Researcher: The target is the divalent-cation tolerance protein CutA from Cyanobacteriota.

Target sequence: MTNFGVVYVTASSQAEAEMIADALVRDGLAACVSLFPIQSVYIWQQEICRESEWQLLVKTRQEQYPAIEAKVKILHSYTTPEIIFLPIVTGCPTYLEWMHTQTASSQP

Starting antibody Fv: VH: EVQLLESGGGLVQPGGSLRLSCAASGFTFHRYAMNWVRQAPGKGLEWVSSIKDDGSSTYYADSLKGRFTISRDNSKNTLYLQMNSLRAEDTAVYYCARFSAGTHYIWGQGTLVTVSS VL: QSVLTQPPSASGTPGQRVTISCTGTSSDIEDFDSLSWYQQLPGTAPKLLIYGGSYRPSGVPNRFSGSKSGTSASLAISGLRSEDFADYYCGTRLGDTWKYVFGGGTRLEIK

Backbone model:
């Protein structure tokens, strides 16, 4: 088990996803944020809802999660956004070292 | 394709009441907070009120002193503003708006409320 | 007192560059991560020019640009044109609340 992980954040649009990703990287809270379009399916008022959304994969250290959550809540258009942390069990050592370097000067 | 359409404006006497409606289309209304913003003739933009996605929390500008009530009906994709005890200074164009951190800043065309004897 | 302060007017010569400032004056404004700029032509609804302090939505010409630093932000218009005569507003969400504030607006006059 490493000290690293990925924060899953779902955004309403590409523009929102890009703005959140930029802010997290610029603040040193994330080493990298991957973005891609998704389709979400859920039930609301007993009917299936389908939405086109954007998924962010925020590569970071576990220590950064509280600050990431706070920043995402300020930037996000949803009142209840998806923000969950998935720990990285293992990874390429040089890549994990790079993730540490990119986030080492940031504080939650 | 994303649209907000206000209605219910008009001429009303001081002390009177009026209910504004905003019909939303082209987006999943129940996932977003919604806002009312007004602009008095020749004046700047003034945020009036917002309501959370499920209606559980409402927020108002201090200047309203409890005279307005925001509400929503998510089954009808409609936002409302109940305005009571209207005063001359409430004369304004009222905009329905969805604010977000991206291209989701969407404004309606506005509806005019005139408070005059 | 407005939470966001803008100059009431600005002016410039066609073809030149003008900047309009927006400054936070309340402790509730920590940065401008959610700052927006709007253009309002006479008799019309506001139009989004800039979001997130510096991002331009599709369809807005690149001669409009935004920047931010701390509690101060600027809208710059380069290559100023006569159609840029309008009112300009900044606006922001207050922290993690769902309250919004707008600046008082800046009337841009083209000489």
């Amino acid at each position: 088990m490493t000290n690293f992980g990925v924060v899953y954040v779902t955004a309403s649009s590409q523009a929102e996803a890009e703005m959140i990703a930029d802010a997290l990287v610029r603040d040193g809270l994330a080493a990298c944020v991957s973005l891609f379009p998704i389709q979400s399916v859920y039930i609301w008022q007993q009917e299936i809802c389908r939405e086109s959304e954007w998924q962010l994969l925020v590569k970071t250290r576990q220590e950064q999660y509280p600050a990431i959550e706070a920043k995402v809540k300020i930037l996000h258009s949803y009142t209840t956004p998806e923000i969950i942390f998935l720990p990285i069990v293992t990874g390429c050592p040089t890549y994990l070292e790079w993730m540490h370097t990119q986030t080492a000067s940031s504080q939650p | 394709e994303v649209q907000l359409l206000e209605s219910g404006g008009g001429l009303v006497q001081p002390g009177g009441s009026l209910r504004l409606s905003c019909a939303a289309s082209g987006f999943t209304f129940h996932r977003y907070a919604m806002n009312w913003v007004r602009q008095a003739p020749g004046k700047g933009l003034e945020w009036v009120s917002s309501i959370k996605d499920d209606g559980s929390s409402t927020y108002y500008a201090d200047s309203l002193k409890g005279r307005f009530t925001i509400s929503r009906d998510n089954s009808k994709n409609t936002l409302y503003l109940q305005m009571n005890s209207l005063r001359a200074e409430d004369t304004a164009v009222y905009y329905c708006a969805r604010f977000s951190a991206g291209t989701h800043y969407i404004w309606g065309q506005g509806t005019l409320v005139t408070v005059s004897s | 007192q407005s939470v966001l302060t803008q100059p009431p007017s600005a002016s410039g010569t066609p073809g030149q560059r003008v900047t309009i400032s927006c400054t936070g004056t309340s402790s509730d404004i920590e940065d401008f991560d959610s700052l927006s700029w709007y253009q309002q032509l006479p008799g019309t609804a506001p139009k989004l020019l800039i979001y997130g302090g510096s991002y331009r939505p599709s369809g807005v010409p690149n001669r409009f640009s935004g920047s931010k630093s701390g509690t101060s932000a600027s809208l710059a218009i380069s290559g100023l044109r006569s159609e840029d005569f309008a009112d300009y507003y900044c606006g922001t969400r207050l922290g993690d609340t769902w309250k919004y504030v707008f600046g008082g607006g800046t009337r841009l006059e083209i000489k």

Modeller: All structures and effects here come from a prediction model, and real binding may differ.

Researcher: Numbering each chain sequentially, what happens with heavy-chain tyrosine 32 to glycine and lysine 52 to glutamine, plus light-chain aspartate 33 to valine?

Modeller: This mutant comes out behind in the prediction, so the starting design remains the current lead. In CDR-H1, glycine gives up the ring's packing against target Ser12, Ser77 and Tyr78, while heavy-chain Gln52 still meets target Thr79. Light-chain Val33 trades a salt bridge to target Lys71 for hydrophobic contact with target Ile74. Either loss could matter.

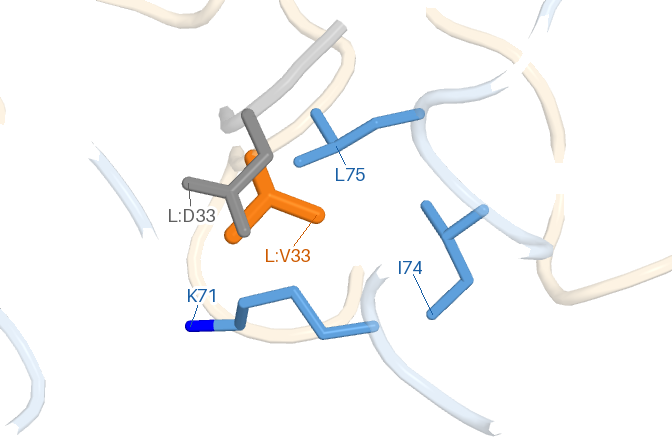
Light-chain aspartate 33 to valine beside target Lys71, Ile74 and Leu75, with the old side chain gray, the new one orange and target residues blue. Only one of the repeated predictions is pictured each time, with dashes for its possible hydrogen bonds; the description keeps to bonds found in a majority of the models.

Researcher: What about heavy-chain alanine 101 to valine and threonine 103 to asparagine, with light-chain arginine 93 to lysine?

Modeller: The set is predicted to be harmless but no improvement, and is dropped. In CDR-H3, Val101 adds target Glu16 to its contact with Met19, and Asn103 makes no steady contact. In CDR-L3, arginine hydrogen-bonds to the backbone of target Lys73, Ile74 and His76, whereas lysine reaches only Lys73. Gains and losses may cancel.

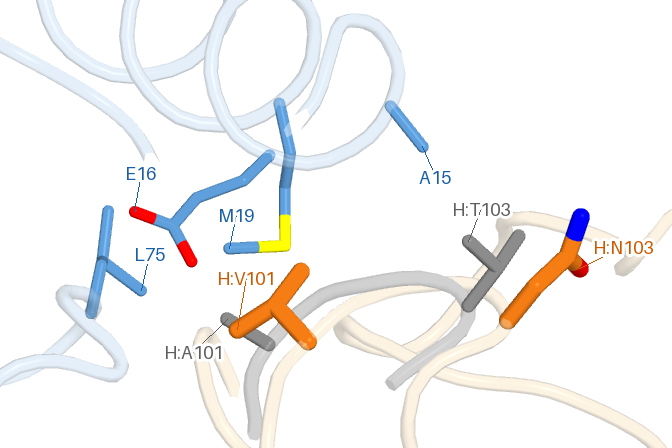
Heavy-chain alanine 101 to valine and threonine 103 to asparagine, near target Ala15, Glu16 and Met19.

Researcher: And heavy-chain histidine 30 to valine and aspartate 53 to asparagine, with light-chain tyrosine 55 to valine and aspartate 96 to valine?

Modeller: These are predicted to diminish binding sharply, and the antibody cannot be placed reliably. In the current lead, heavy-chain His30 hydrogen-bonds to target Tyr42 and rests against Trp44, while light-chain Tyr55 hydrogen-bonds to target Asp22 and Arg26. Valine side chains cannot make those bonds, a possible cause.

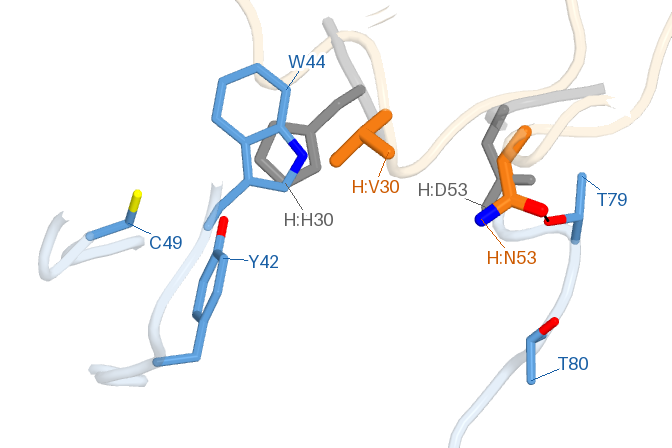
Heavy-chain histidine 30 to valine and aspartate 53 to asparagine, near target Tyr42, Trp44 and Thr79.

Researcher: How do heavy-chain threonine 28 to glycine and tyrosine 32 to leucine fare with light-chain glycine 95 to glutamate?

Modeller: They are predicted to be harmful. Without the hydroxyl of heavy-chain Thr28, a hydrogen bond to Glu51 on a target strand disappears. Heavy-chain Leu32 keeps target Ser77 and Tyr78 but misses Ser12. New packing of light-chain Glu95 on target Ile74 apparently does not compensate.

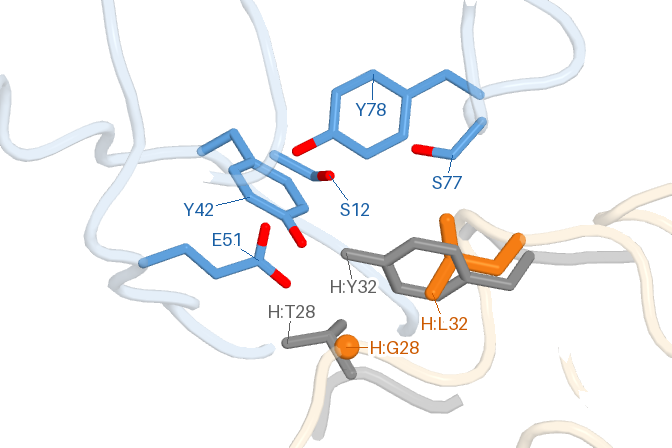
Heavy-chain tyrosine 32 to leucine and threonine 28 to glycine, near target Glu51, Ser77 and Tyr78.

Researcher: Take heavy-chain histidine 30 to phenylalanine, arginine 31 to valine and tyrosine 32 to threonine, plus light-chain tyrosine 55 to valine.

Modeller: That mutant falls far behind in the prediction, with no trustworthy pose. It replaces three neighbouring CDR-H1 contact residues, including Arg31, which forms a salt bridge with target Glu53. With the light-chain tyrosine gone too, no single mutation can be blamed.

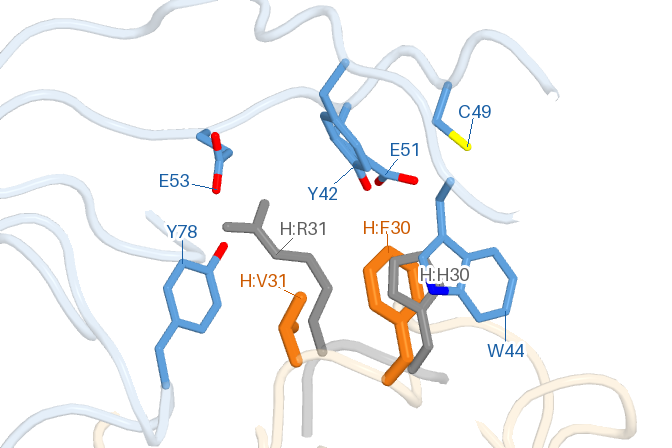
Heavy-chain arginine 31 to valine and histidine 30 to phenylalanine, near target Tyr42, Trp44 and Glu53.

Researcher: What of heavy-chain aspartate 53 to leucine and histidine 104 to tyrosine, with light-chain aspartate 33 to leucine?

Modeller: They are predicted to be very harmful, and the complex becomes uncertain. The original residues hydrogen-bond to target Thr79 and Ser13 and pair with target Lys71, respectively. Leucine has no polar group, so these partners may be left unsatisfied.

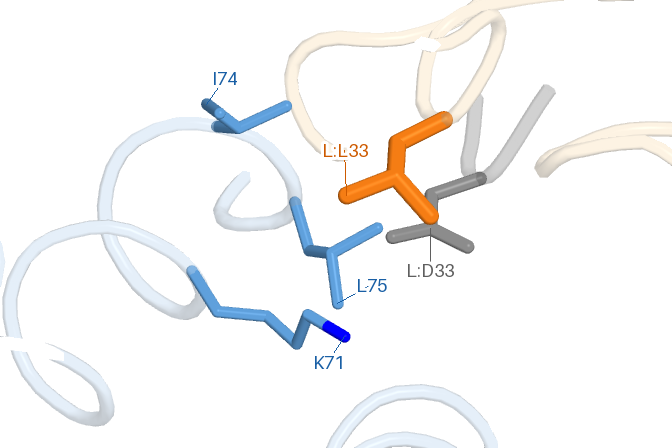
Light-chain aspartate 33 to leucine, near target Lys71, Ile74 and Leu75.

Researcher: And heavy-chain serine 57 to threonine, threonine 103 to aspartate and histidine 104 to asparagine?

Modeller: This mutant comes out ahead in the prediction and becomes the current lead, carrying all three mutations. In CDR-H3, Asn104 hydrogen-bonds to target Ser12 where histidine bonded to Ser13, and Asp103 settles against target Ala15, which threonine only grazed. Heavy-chain Thr57 makes no lasting contact. A compact amide may suit this serine-bearing target loop, though its effect is not isolated.

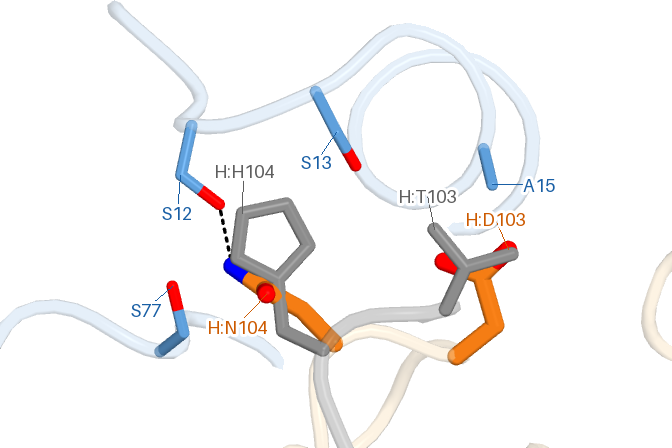
Heavy-chain histidine 104 to asparagine and threonine 103 to aspartate, near target Ser12, Ser13 and Ala15.

Researcher: What follows from heavy-chain aspartate 53 to histidine and glycine 102 to proline, plus light-chain tyrosine 55 to arginine?

Modeller: The prediction puts it behind the current lead. Heavy-chain His53 keeps the bond to target Thr79, Pro102 packs against target Glu16 and Met19, and light-chain Arg55 forms salt bridges with target Glu18 and Asp22. Those look attractive, but heavy-chain Arg31 loses a salt bridge to target Glu51 and other packing slips. The contacts give no clear explanation.

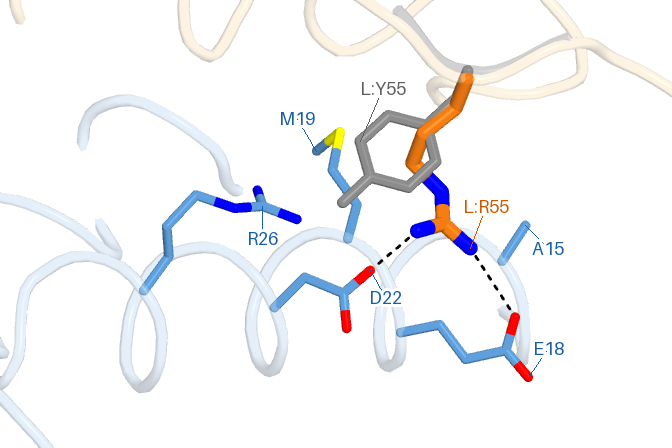
Light-chain tyrosine 55 to arginine, near target Glu18, Met19 and Asp22.

Researcher: How about heavy-chain arginine 31 to lysine, with light-chain arginine 93 to valine and glycine 95 to tyrosine?

Modeller: These are predicted to diminish binding. Heavy-chain Lys31 preserves salt bridges to target Glu51 and Glu53 but not the packing on Tyr78, which light-chain Trp98 also loses. Light-chain Val93 abandons the backbone hydrogen bonds, although Tyr95 now leans on target Ile74. Arginine seems to supply more than charge.

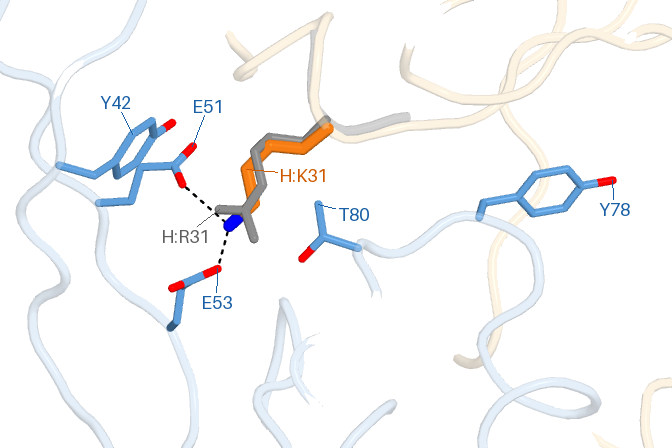
Heavy-chain arginine 31 to lysine, near target Glu51, Glu53 and Tyr78.

Researcher: Consider heavy-chain tyrosine 32 to serine and aspartate 53 to glycine, with light-chain aspartate 33 to glutamate and glycine 52 to tyrosine.

Modeller: The combination is predicted to be harmful. Heavy-chain Ser32 only brushes target Ser77, and Gly53 holds target Thr79 through its backbone. Light-chain Glu33 keeps the bridge to target Lys71. Light-chain Tyr52 gains target Met19 and a backbone bond to Leu75, but seemingly displaces its neighbour Tyr51 from that methionine. Heavy-chain Asn104 also loses target Ser12.

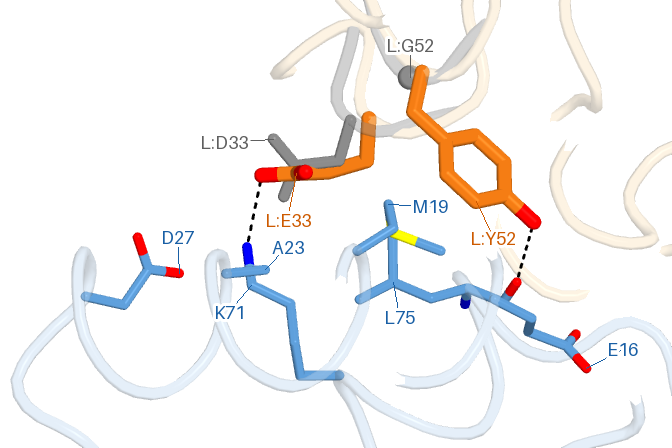
Light-chain aspartate 33 to glutamate and glycine 52 to tyrosine, near target Met19, Lys71 and Leu75.

Researcher: And heavy-chain aspartate 53 to asparagine, glycine 102 to alanine and tyrosine 105 to glutamine, plus light-chain serine 34 to alanine?

Modeller: Together they are predicted to boost binding, and all four enter the current lead. In CDR-H2, Asn53 keeps the bond to target Thr79, so it probably did not cause the earlier failure that included it. Heavy-chain Ala102 adds a methyl against target Glu16, and Asn104 gains a bond to target Ser77. The other two mutations make little or no contact. A better-seated CDR-H3 is one plausible reading.

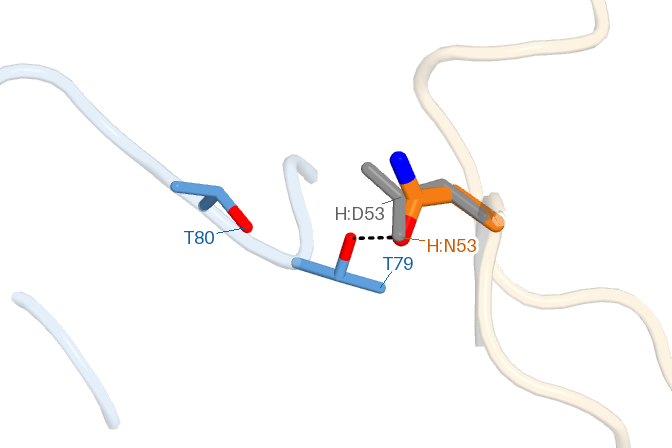
Heavy-chain aspartate 53 to asparagine, near target Thr79 and Thr80.

Researcher: What about heavy-chain phenylalanine 99 to leucine and serine 100 to glycine, with light-chain phenylalanine 32 to leucine?

Modeller: The prediction comes out level, so the current lead stays. Neither phenylalanine has a steady target contact. Heavy-chain Gly100 loses target Ser77, perhaps offset by heavy-chain Asp103 packing on target Ala15 and light-chain Tyr55 on target Asp22.

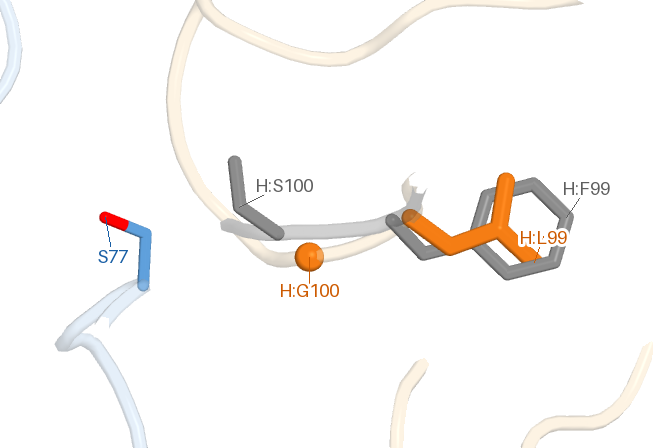
Heavy-chain serine 100 to glycine and phenylalanine 99 to leucine, with target Ser77.

Researcher: Take heavy-chain tyrosine 32 to arginine and serine 100 to isoleucine, with light-chain tyrosine 51 to phenylalanine and glycine 52 to leucine.

Modeller: This is predicted to be strongly harmful, with no dependable binding position. The original heavy-chain residues both lie against target Ser77, and the light-chain pair sits by target Met19. Bulk in place of serine and glycine may crowd those surfaces, but that is conjecture.

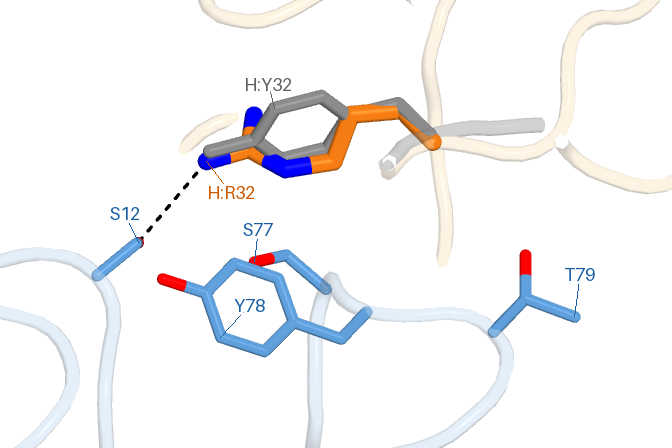
Heavy-chain tyrosine 32 to arginine, near target Ser77, Tyr78 and Thr79.

Researcher: How do heavy-chain arginine 31 to tyrosine and tyrosine 32 to leucine do with light-chain arginine 93 to methionine?

Modeller: They come out far behind in the prediction. Heavy-chain Tyr31 hydrogen-bonds to target Tyr42 but forfeits salt bridges to Glu51 and Glu53, while Leu32 keeps its packing. Light-chain Met93 touches target Ile74 without bonding to the backbone. Packing appears a poor substitute for these polar interactions.

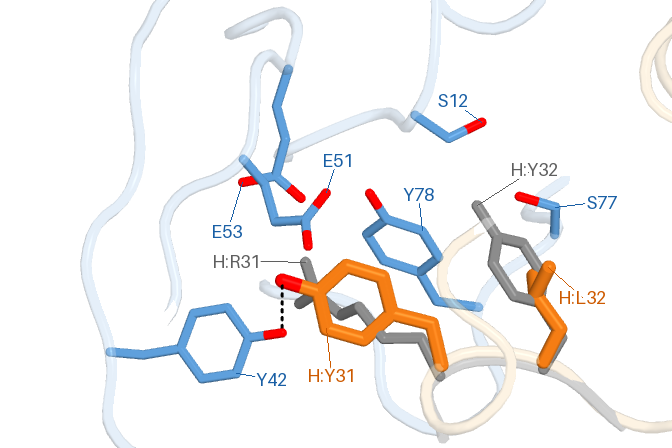
Heavy-chain arginine 31 to tyrosine and tyrosine 32 to leucine, near target Tyr42, Glu51, Glu53 and Tyr78.

Researcher: And heavy-chain threonine 28 to tyrosine, tyrosine 32 to phenylalanine and aspartate 103 to glycine, plus light-chain tyrosine 51 to threonine?

Modeller: The set is predicted to diminish binding greatly. Heavy-chain Tyr28 swaps the bond to target Glu51 for one to the Arg50 backbone, Phe32 still packs, and Gly103 loses a faint contact. Light-chain framework Thr51 scarcely reaches target Met19. Bonds to target Asp22, Lys71 and Ser77 vanish elsewhere, suggesting a wider shift.

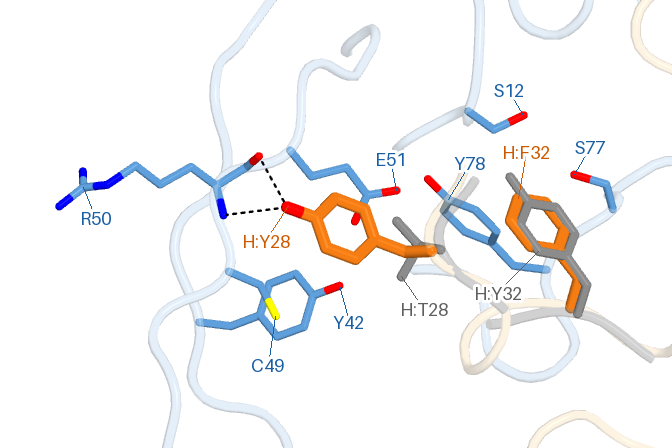
Heavy-chain tyrosine 32 to phenylalanine and threonine 28 to tyrosine, near target Arg50, Glu51, Ser77 and Tyr78.

Researcher: What of heavy-chain histidine 30 to tyrosine, with light-chain aspartate 31 to isoleucine, aspartate 33 to glutamate and tyrosine 51 to leucine?

Modeller: This mutant trails badly in the prediction. Heavy-chain Tyr30 and light-chain Glu33 and Leu51 preserve their predecessors' contacts. Light-chain Ile31, however, loses a salt bridge to target Lys71, making it the likeliest suspect, though heavy-chain contacts with target Trp44 and Leu75 also lapse.

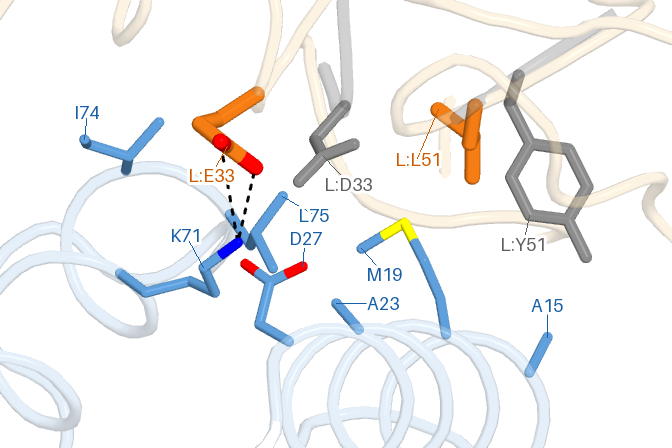
Light-chain aspartate 33 to glutamate and tyrosine 51 to leucine, near target Met19, Lys71 and Ile74.

Researcher: And heavy-chain histidine 30 to glycine, tyrosine 32 to serine and alanine 102 to lysine, with light-chain alanine 34 to methionine?

Modeller: These are predicted to be severely harmful, and no convincing complex emerges. Two rings leave CDR-H1, while long side chains replace alanines near target Glu16, Ile74 and Leu75. Lost packing or crowding could be responsible.

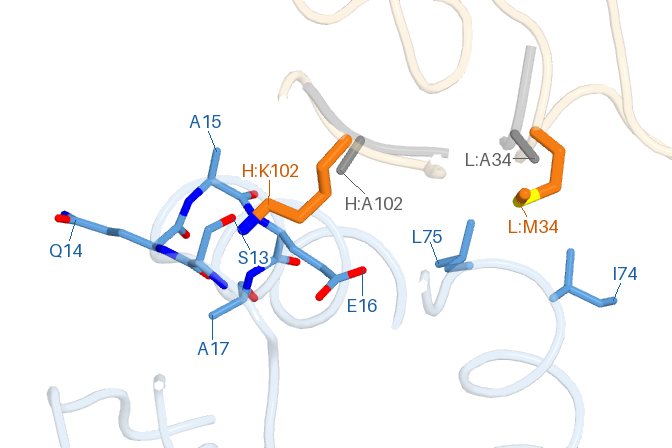
Heavy-chain alanine 102 to lysine and light-chain alanine 34 to methionine, overlaid on the earlier design's pose near target Glu16, Ile74 and Leu75.

Researcher: Which design is best overall?

Modeller: The current lead, with heavy-chain Asn53, Thr57, Ala102, Asp103, Asn104 and Gln105 and light-chain Ala34. It comes out far ahead of the start in the prediction, with moderate confidence in its interface.

Final sequence: VH: EVQLLESGGGLVQPGGSLRLSCAASGFTFHRYAMNWVRQAPGKGLEWVSSIKNDGSTTYYADSLKGRFTISRDNSKNTLYLQMNSLRAEDTAVYYCARFSAADNQIWGQGTLVTVSS VL: QSVLTQPPSASGTPGQRVTISCTGTSSDIEDFDALSWYQQLPGTAPKLLIYGGSYRPSGVPNRFSGSKSGTSASLAISGLRSEDFADYYCGTRLGDTWKYVFGGGTRLEIK

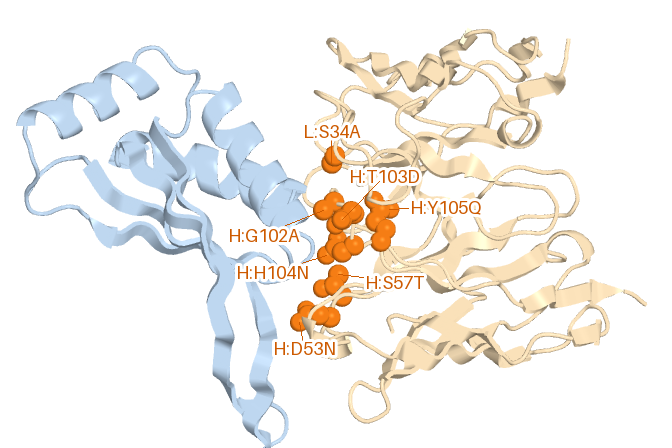
The final complex, with the target pale blue, the antibody pale orange and side chains that differ from the start as orange spheres.

Researcher: What does this target want from a binder?

Modeller: On the heavy chain, the predictions favor Arg31 against target Glu51, Glu53 and Tyr78, flanked by Thr28 bonding to target Glu51 and His30 against target Tyr42 and Trp44. Tyr32 covers target Ser77 and Tyr78, and every mutant replacing it falls behind. They also favor a hydrogen-bonding residue at 53 for target Thr79, small side chains at 101 and 102, and Asn104 for target Ser12 and Ser77.

On the light chain, they favor aspartates at 31 and 33 for target Lys71, tyrosines at 51 and 55 over target Met19, a positive hydrogen-bond donor at 93 for the backbone around target Lys73, and Trp98 against target Tyr78 and Thr79.

They disfavor stripping rings from CDR-H1 or trading charged contacts for hydrophobic ones. Since mutations always come in groups, each preference remains an inference.